# A nanobody against a helical face of a DMT permease

Let's begin with a leucine. It sits on a helix of our target, the multidrug DMT transporter permease from Salinigranum, and its greasy side chain has charged neighbors. We approach it with a nanobody, numbered sequentially along its chain. Every structure and outcome here is computed, so whatever we say about binding is a prediction.

Target: MRWLQSGLRRDICVIVAELDDPTGQQAKAALERHYDDRIRPKTFHGALDALVRDGFLSRRQDGLADRYALTDAGERRLLDQHAWVASATEALAERDDRERGDGAT

Starting nanobody: EVQLQASGGGLVQPGGSLRLSCAASGIIFNIRFVSWYRQAPGKQREVVATILKSGTTFYQDSVEGRFTISRDMAKNTVYLQMNSLKPEDTAVYFCNAVKSFLEPSSYWGQGTQVTVSS

In silico complex, binder last:
């Protein structure tokens, strides 16, 4: 899925999905904590705006701040990525067990 | 700790139907979604149907219109109704629950064999 080729865009979607209708600043802070690093405001807000424009996040005004939620389309893209990774890592673990020849199974 | 049990598999003729069940032994209030996967011999496990916490459903193209995923909140159980079964649906079916995209933990069920053979 080409829209998720940006790790930042994917990780923003994940953070928004885990928080309950976060503001942009709440999402940025949570993601910076996950990365243990700062994200430039222009880079973060540019990615956030692109996700809204492309229909993967929704934006609503709540007082002085905007709040964000994952749309069904955004969730479907995260599910597709998750399913792909889950299948790939499961297959890798099964191959490693068989190649060792250890009866650990 | 949540444990998943997949059941309801069996041998069926083409055009037949089966209903798979995925029962959780614990409370699954914080589950984001539950998916059914299938794995044919020599192939990678693939997702066939997903139900979100919201109740929204998604299907693989090859099963859409034939398979229906649903859940019974009171029984803590997710179902996969499989109609118009074809030989290419033959596989071991697994259910998988995901609590969080941020955590590596997910809840897999035991597989149940579905065989569609004339």
């Amino acid at each position: 899925m080409r829209w998720l080729q940006s790790g930042l865009r994917r990780d923003i979607c994940v953070i928004v999905a885990e928080l309950d209708d976060p503001t942009g600043q709440q999402a940025k802070a949570a993601l910076e904590r996950h990365y243990d690093d700062r994200i430039r405001p222009k880079t973060f807000h540019g990615a956030l705006d692109a996700l809204v424009r492309d229909g993967f996040l929704s934006r609503r005004q709540d007082g002085l701040a905007d709040r964000y939620a994952l749309t069904d389309a955004g969730e479907r893209r995260l599910l597709d990525q998750h399913a792909w990774v889950a299948s790939a890592t499961e297959a890798l673990a099964e191959r490693d067990d068989r190649e060792r020849g250890d009866g650990a199974t | 700790e949540v444990q998943l049990q997949a059941s309801g598999g069996g041998l069926v003729q083409p055009g037949g139907s089966l209903r798979l069940s995925c029962a959780a032994s614990g409370i699954i209030f914080n589950i984001r979604f539950v998916s059914w996967y299938r794995q044919a011999p020599g192939k990678q496990r693939e997702v066939v149907a997903t139900i979100l916490k919201s109740g929204t459903t998604f299907y693989q193209d090859s099963v859409e219109g034939r398979f229906t995923i649903s859940r019974d909140m009171a029984k803590n159980t997710v179902y996969l109704q499989m109609n118009s079964l074809k030989p290419e649906d033959t596989a071991v079916y697994f259910c998988n629950a995901v609590k969080s995209f941020l955590e590596p933990s997910s809840y897999w069920g035991q597989g149940t064999q579905v065989t569609v053979s004339s």

That leucine is the target's Leu79, and the nanobody surrounds it with Phe33, Thr50, Leu52, Phe58 and Phe101. CDR3 also reaches a second target helix at Glu18, while framework Arg45 forms salt bridges with the target's Glu90 and Glu94. We compare each mutant with the template, meaning whichever design currently leads.

## CDR1 and the CDR3 tip

We start with F33L in CDR1, where the phenylalanine lies against the target's Leu79 and His82. Predicted affinity decreases, and we keep the starting template. The mutant cannot be placed reliably, so we can only infer that leucine is a poor substitute for the broad, flat ring.

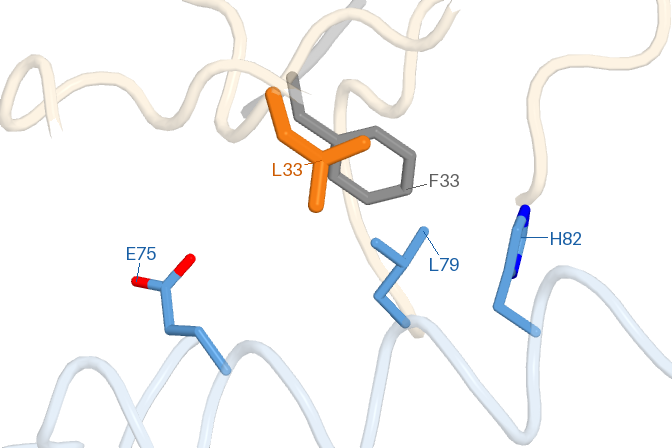
F33L near the target's Glu75, Leu79 and His82, with the old side chain gray, the new one orange and target residues blue. In every panel, a dashed line is a polar contact in that particular model; only those that persist from model to model count as bonds in the text.

Now take I31L and R32K in CDR1 with F101L and L102V in CDR3. Ile31 has no lasting contact, while Arg32 engages the target's Ala17 and Glu75. Phe101 touches the target's Val14, Ala17, Leu78 and Leu79 and bonds through its backbone to Glu18; Leu102 touches Val14, Ile15 and Glu18.

This mutant comes out ahead in the prediction and becomes the template. Leu31 stays uninvolved, Lys32 hydrogen-bonds to the backbone of Glu18, Leu101 keeps its backbone bond, and Val102 rests on Glu18. Contacts converge on that glutamate, which may offset the lost hydrophobic packing, but we cannot credit any one replacement.

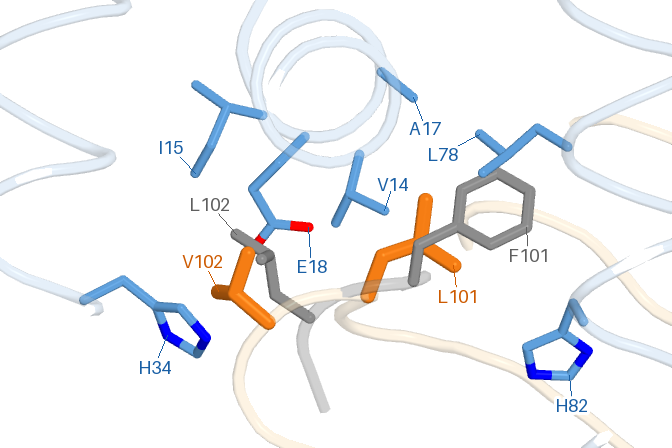
F101L and L102V beside target residues including Val14, Ile15, Ala17, Glu18 and Leu78.

On this template we repeat F33L, with Phe33 still against the target's Leu79 and His82. The mutant is expected to be a much weaker binder and is dropped. Again no dependable complex emerges, suggesting that the ring matters in both backgrounds.

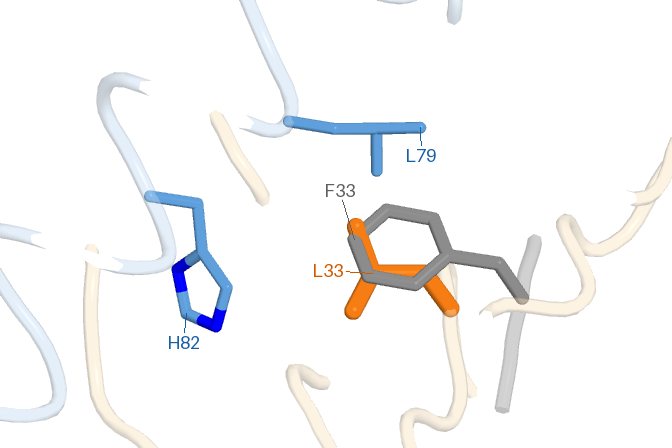
F33L beside the target's Leu79 and His82.

## Around the edges of CDR2 and CDR3

Next, Y59E changes a CDR2 tyrosine that grazes the target's Arg76, and V102Q changes the CDR3 valine resting on Glu18. Together they are expected to hurt, so the template stands. You might imagine the new glutamate pairing with Arg76, but the binding arrangement is too uncertain to show that or to assign blame.

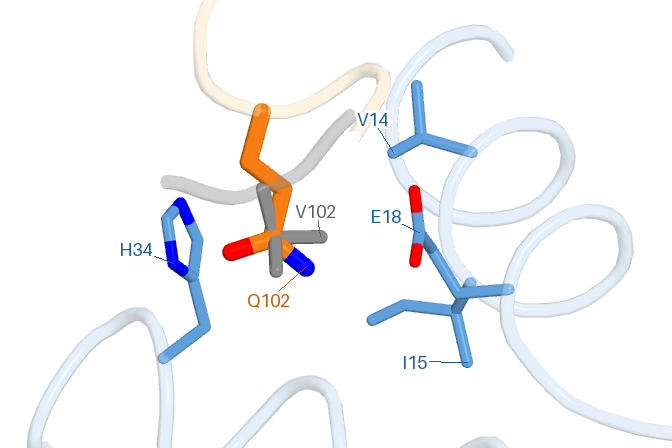
V102Q near the target's Val14, Ile15, Glu18 and His34.

Y59F removes the hydroxyl from that same tyrosine, and L101I alters the CDR3 residue whose backbone bonds to the target's Glu18. Predicted affinity decreases sharply, and neither is kept. Isoleucine branches close to the backbone and might constrain the loop, but without a trustworthy model of the complex that remains a guess.

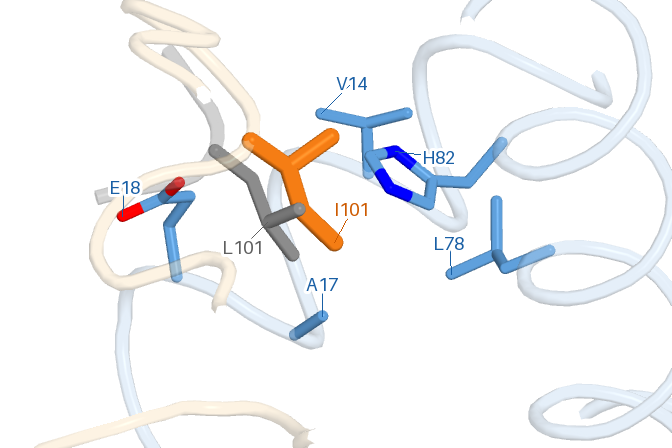
L101I near the target's Val14, Ala17, Glu18, Leu78 and His82.

S106Q lengthens a CDR3 serine that has no regular partner on the target. In the prediction it scores below the template, and we set it aside. The glutamine brushes the target's His82, Ala86 and Thr89, while the nanobody's Tyr37 loses Ala83. Glancing contacts may be poor compensation for that packing.

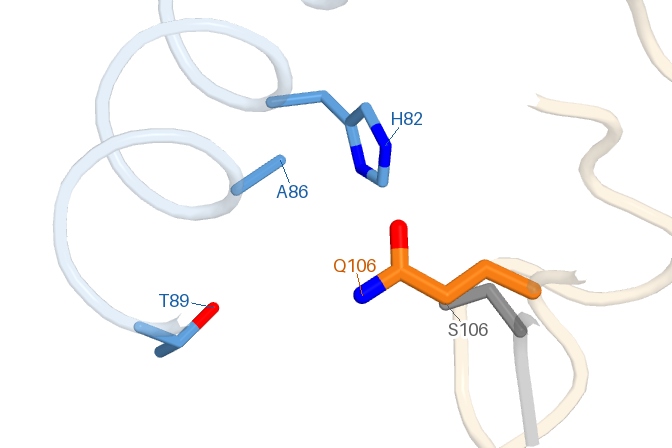
S106Q beside the target's His82, Ala86 and Thr89.

## The surface around Leu79

Consider L52M with F58W, both in CDR2. Leu52 touches the target's Leu79, and Phe58 now lies across Glu75, Arg76 and Leu79. Predicted affinity increases, giving us a new template.

Met52 reaches both Glu75 and Leu79. Trp58 covers Leu79, Asp80 and Ala83 and hydrogen-bonds to Asp80, as its indole NH allows and a phenyl ring cannot. The nanobody also shifts: its Phe33 gains the target's Leu78, its Gln44 takes over from Arg45 in bonding to the backbone of Ser87, and its Val98 leaves His82. The Asp80 bond is a plausible contributor, though the two replacements are not separated.

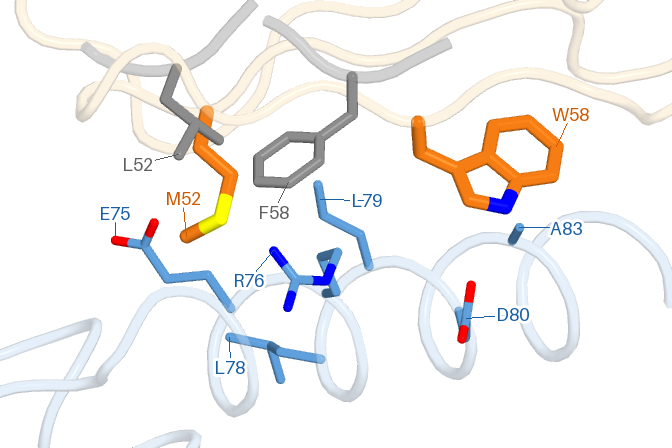
F58W and L52M among target residues including Glu75, Leu79, Asp80 and Ala83.

T56S removes a methyl group from a CDR2 threonine that hydrogen-bonds to the target's Glu75 and nestles against Glu75 and Leu79. The mutant falls far behind in the prediction, so threonine stays. Serine preserves the bond but loses Leu79, and the nanobody's Tyr37 and Gln44 lose Glu90 while its Leu101 loses Ala17. The methyl probably helps seat the loop; a hydroxyl alone seems insufficient.

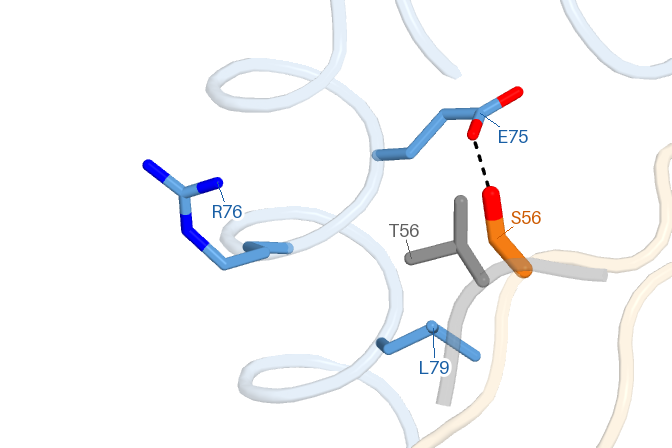
T56S beside the target's Glu75, Arg76 and Leu79.

With F33H we return to the CDR1 ring, which now touches the target's Leu78, Leu79 and His82. The replacement is expected to hurt badly and is discarded. No reliable placement is found. Histidine is aromatic but smaller and more polar, which probably suits these leucines poorly.

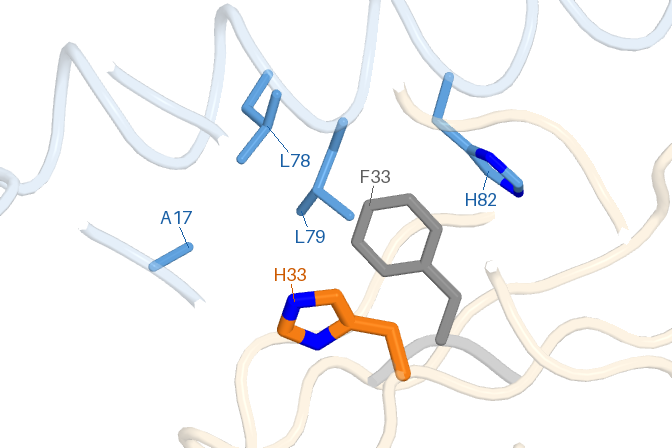
F33H near the target's Ala17, Leu78, Leu79 and His82.

## Loop positions and the edge of Leu79

F29S in CDR1 comes with P104G and S105I in CDR3. None of the original residues holds a sustained contact with the target. The trio scores above the template in the prediction, and all three carry forward.

The new side chains stay clear of the target too. Elsewhere, the nanobody's Val102 gains a backbone bond to the target's Glu18, while its Lys32 loses a salt bridge to Asp20, Phe33 loses Leu78 and Tyr37 loses Glu90. Exchanging proline for glycine might let CDR3 settle differently, but the contacts do not clearly explain the gain.

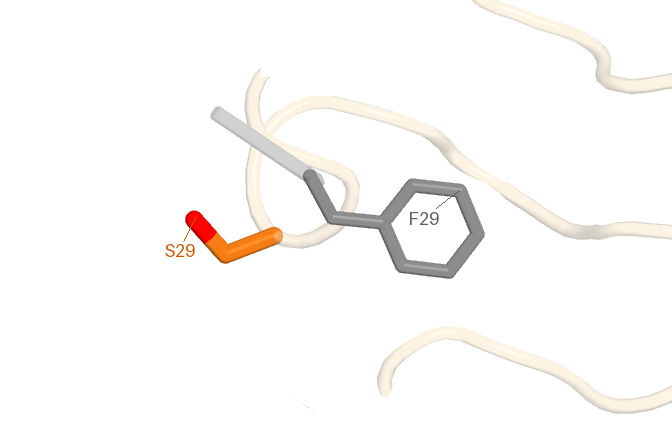
F29S, with the old binder laid onto the new pose and no target residue close enough to draw.

T50S trims a CDR2 threonine that sits against the target's Leu79. This mutant is expected to be a stronger binder, and it becomes the template. Serine still touches Leu79, and the nanobody's Thr56 gains a hydrogen bond to the target's Asp72. Perhaps the smaller residue lets CDR2 settle closer. Notice that the same loss of a methyl has opposite predicted effects at nanobody positions 50 and 56.

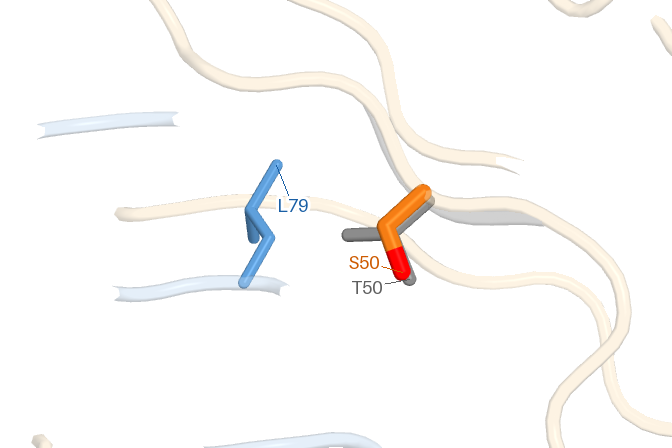
T50S beside the target's Leu79.

## The loops across both helices

Here we combine K53R and S54R in CDR2 with S100Y and L101V in CDR3. Lys53 forms a salt bridge with the target's Asp20, and Ser54 bonds to Glu75. Ser100 and the Leu101 backbone bond to the target's Glu18, with Leu101 also touching Val14.

Predicted affinity decreases steeply, and the template holds. Arg53 keeps Asp20, Arg54 pairs with the target's Asp21 and Glu75, and Val101 retains the leucine's contacts. But Tyr100 only skims Glu18, and hydrogen bonds from the nanobody's Lys32, Thr56 and Thr57 to the target's Glu18, Asp72 and Arg76, respectively, disappear. Added salt bridges apparently cannot repay those losses.

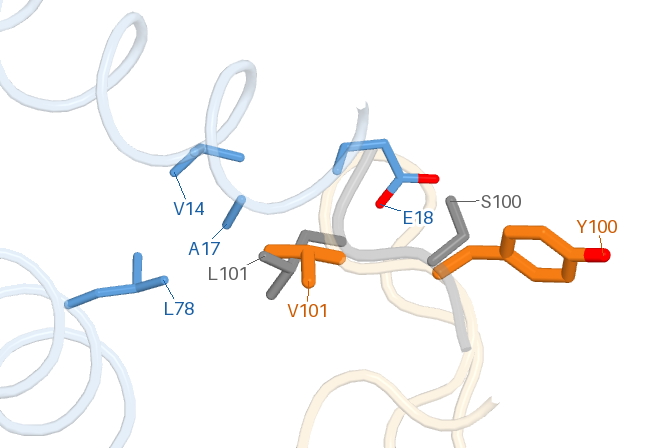
L101V and S100Y near the target's Val14, Ala17, Glu18 and Leu78.

K32I, F33Y, W58Y and L101F span all three loops. Lys32 bonds to the backbone of the target's Glu18, Phe33 touches Leu79 and His82, Trp58 covers Leu79, Asp80 and Ala83, and Leu101 meets Val14 and Glu18. This combination is expected to be a far weaker binder and is not retained. Its position on the target is unresolved, and with so many anchors changed we cannot identify the cause.

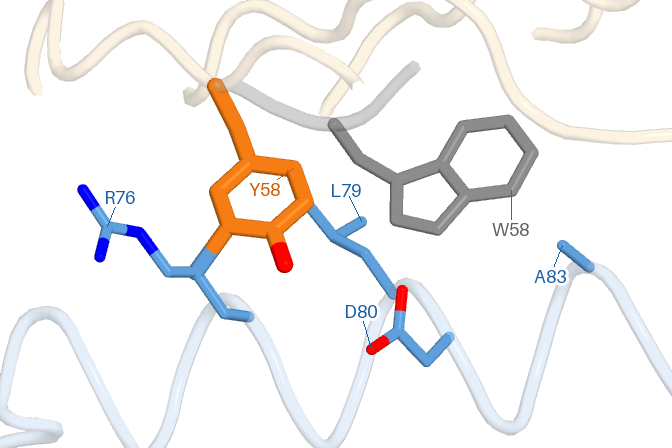
W58Y beside the target's Arg76, Leu79, Asp80 and Ala83.

Now I28L, at a CDR1 position without stable contact, joins F33L, S50T and L101I. Phe33 meets the target's Leu79 and His82, Ser50 meets Leu79, and Leu101 meets Val14 and Glu18. The mutant scores far below the template in the prediction, and we move on without it.

Leu28 remains uninvolved, and Thr50 and Ile101 preserve their predecessors' contacts. Leu33, however, scarcely reaches its partners, and the nanobody's Thr56 loses the target's Asp72. Both observations fit the earlier single replacements at positions 33 and 50.

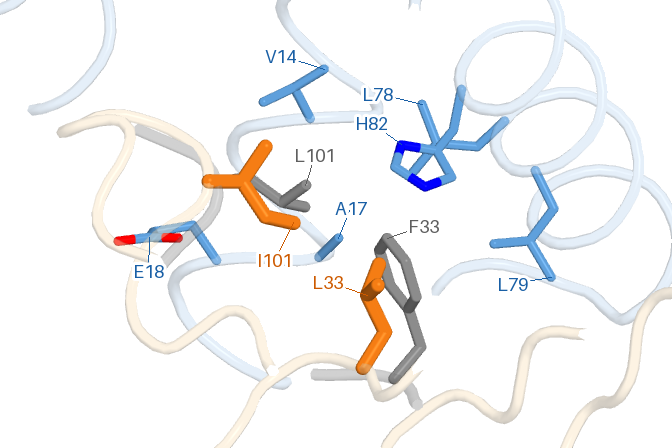
L101I and F33L among target residues including Val14, Glu18, Leu79 and His82.

F33S and S35D in CDR1 are accompanied by L101I. Phe33 lies on the target's Leu79 and His82, Ser35 lightly touches His82, and Leu101 holds Val14 and Glu18. The set is expected to hurt considerably, leaving the template unchanged.

Asp35 and the nanobody's Tyr37 hydrogen-bond to His82, and Ile101 adds the target's Ala17. Yet Ser33 loses hold of the target, the nanobody's Thr57 loses its bond to Arg76, and its Trp58 no longer lies against Asp80. Removing the ring is a likely cost, though it is not isolated here.

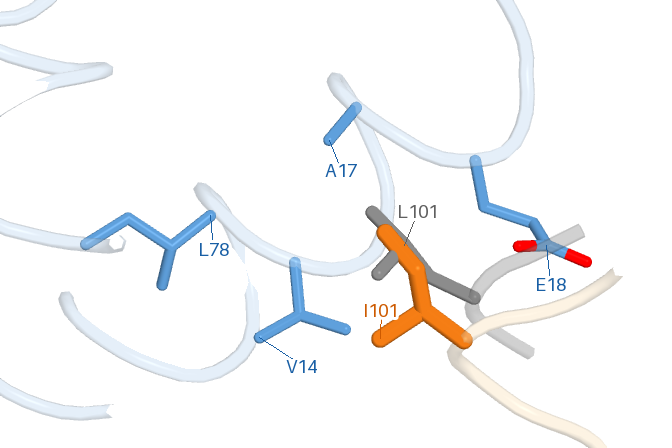
L101I near the target's Val14, Ala17, Glu18 and Leu78.

## The Glu75 to His82 stretch

T56H puts a ring where the CDR2 threonine now hydrogen-bonds to the target's Asp72 and Glu75 and touches Arg76. In the prediction it comes out far behind, so we keep threonine. Histidine touches both acids but bonds to neither, and the nanobody's Thr57 loses its backbone bond to Arg76. Taken with the serine result, this suggests a need for both threonine's hydroxyl and its compact, branched shape.

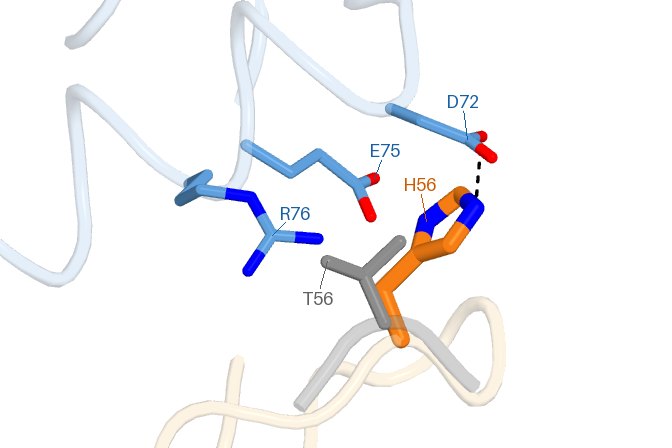
T56H beside the target's Asp72, Glu75 and Arg76.

Consider F33W, S50Y, W58S and L101R together. Phe33, Ser50 and Trp58 all touch the target's Leu79, with Trp58 also bonding to Asp80, while Leu101 meets Val14 and Glu18. Predicted affinity decreases greatly, and none is adopted. There is no convincing complex to inspect; crowding around Leu79, the missing Asp80 bond and a charge beside Val14 are all possible causes.

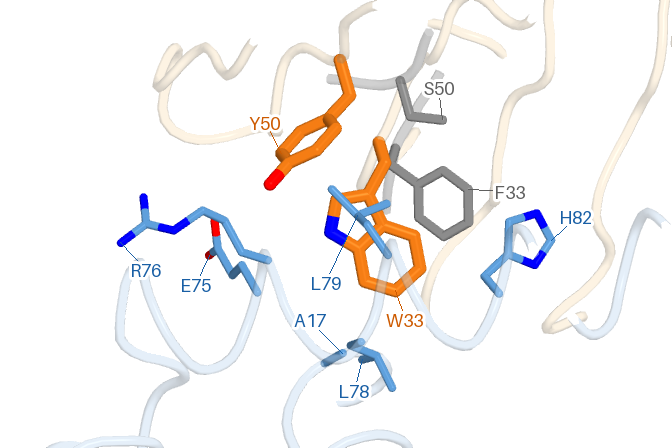
F33W and S50Y near target residues including Leu78, Leu79 and His82.

K32H and W58Y change the CDR1 lysine bonded to the backbone of the target's Glu18 and the CDR2 tryptophan bonded to Asp80. We expect a much weaker binder from the prediction, and the template stays.

His32 rests on the target's Ala17, while Tyr58 bonds to Glu75 and touches Arg76 and Leu79. The nanobody shifts, and its Arg45 reclaims the Ser87 backbone from Gln44, which also loses the target's Glu90 and Ala91. The new contacts seem unable to replace those with Glu18 and Asp80, though either replacement could be responsible.

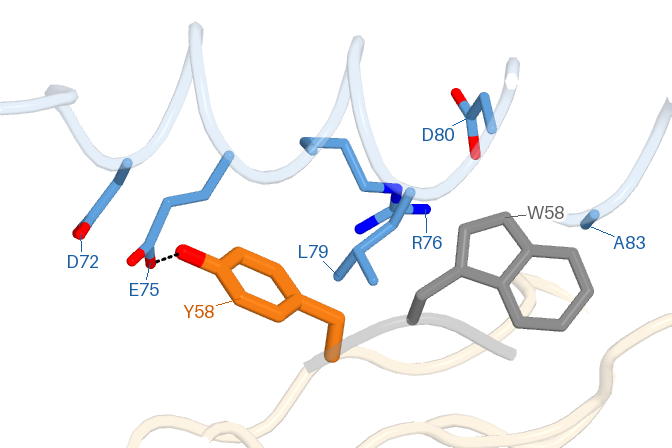
W58Y among target residues including Glu75, Arg76, Leu79 and Asp80.

S35D, on its own, places an acid where the CDR1 serine just brushes the target's His82. It scores far below the template in the prediction and is not kept. Aspartate does hydrogen-bond to His82, but the nanobody's Thr56, Thr57 and Val102 lose their bonds to the target's Asp72, Arg76 and Glu18, respectively. One local gain appears to unsettle both CDR2 and CDR3.

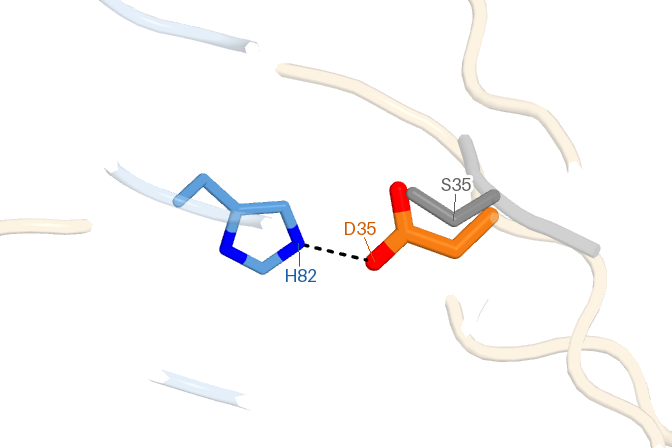
S35D beside the target's His82.

## What this surface asks for

Our best design is the template established by T50S, carrying F29S, I31L, R32K, T50S, L52M, F58W, F101L, L102V, P104G and S105I. Its interface is modelled with confidence, and its predicted affinity is far above that of the starting nanobody.

Final nanobody: EVQLQASGGGLVQPGGSLRLSCAASGIISNLKFVSWYRQAPGKQREVVASIMKSGTTWYQDSVEGRFTISRDMAKNTVYLQMNSLKPEDTAVYFCNAVKSLVEGISYWGQGTQVTVSS

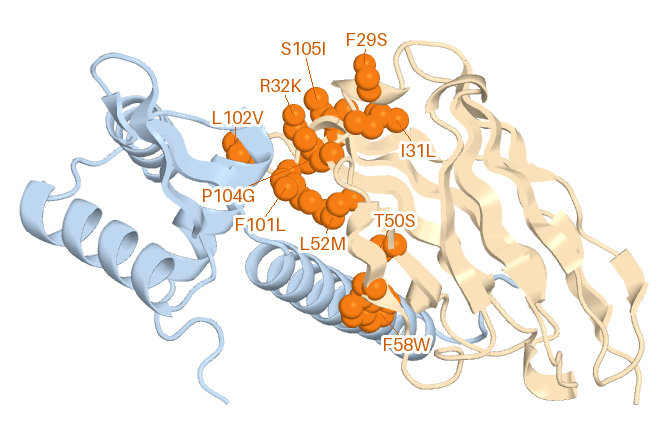
The whole final complex, with the target pale blue, the binder pale orange and side chains that differ from the start as orange spheres.

The predictions favor a closely fitted cover over the target's Leu79. On the nanobody, that means phenylalanine at 33, which also meets His82, and a small serine at 50. Methionine at 52 and tryptophan at 58 are favored as a pair, with the tryptophan bonding to the target's Asp80.

Around that core, the predictions favor well-placed hydrogen bonds. The nanobody's Thr56 serves the target's Asp72 and Glu75, supported by Ser54 at Glu75, the Thr57 backbone at Arg76 and Lys53 at Asp20. The target's Glu18 is held by the nanobody's Lys32, Ser100 and the backbones of Leu101 and Val102, although these positions are never tested singly. Framework Gln44 and Arg45 meet the target around Glu90.

On the nanobody, the predictions argue against leucine or histidine at 33, serine or histidine at 56, aspartate at 35 and glutamine at 106. Above all, they discourage adding a contact at the expense of the packing on the target's Leu79 or the bonds to its Glu18, Asp72 and Arg76.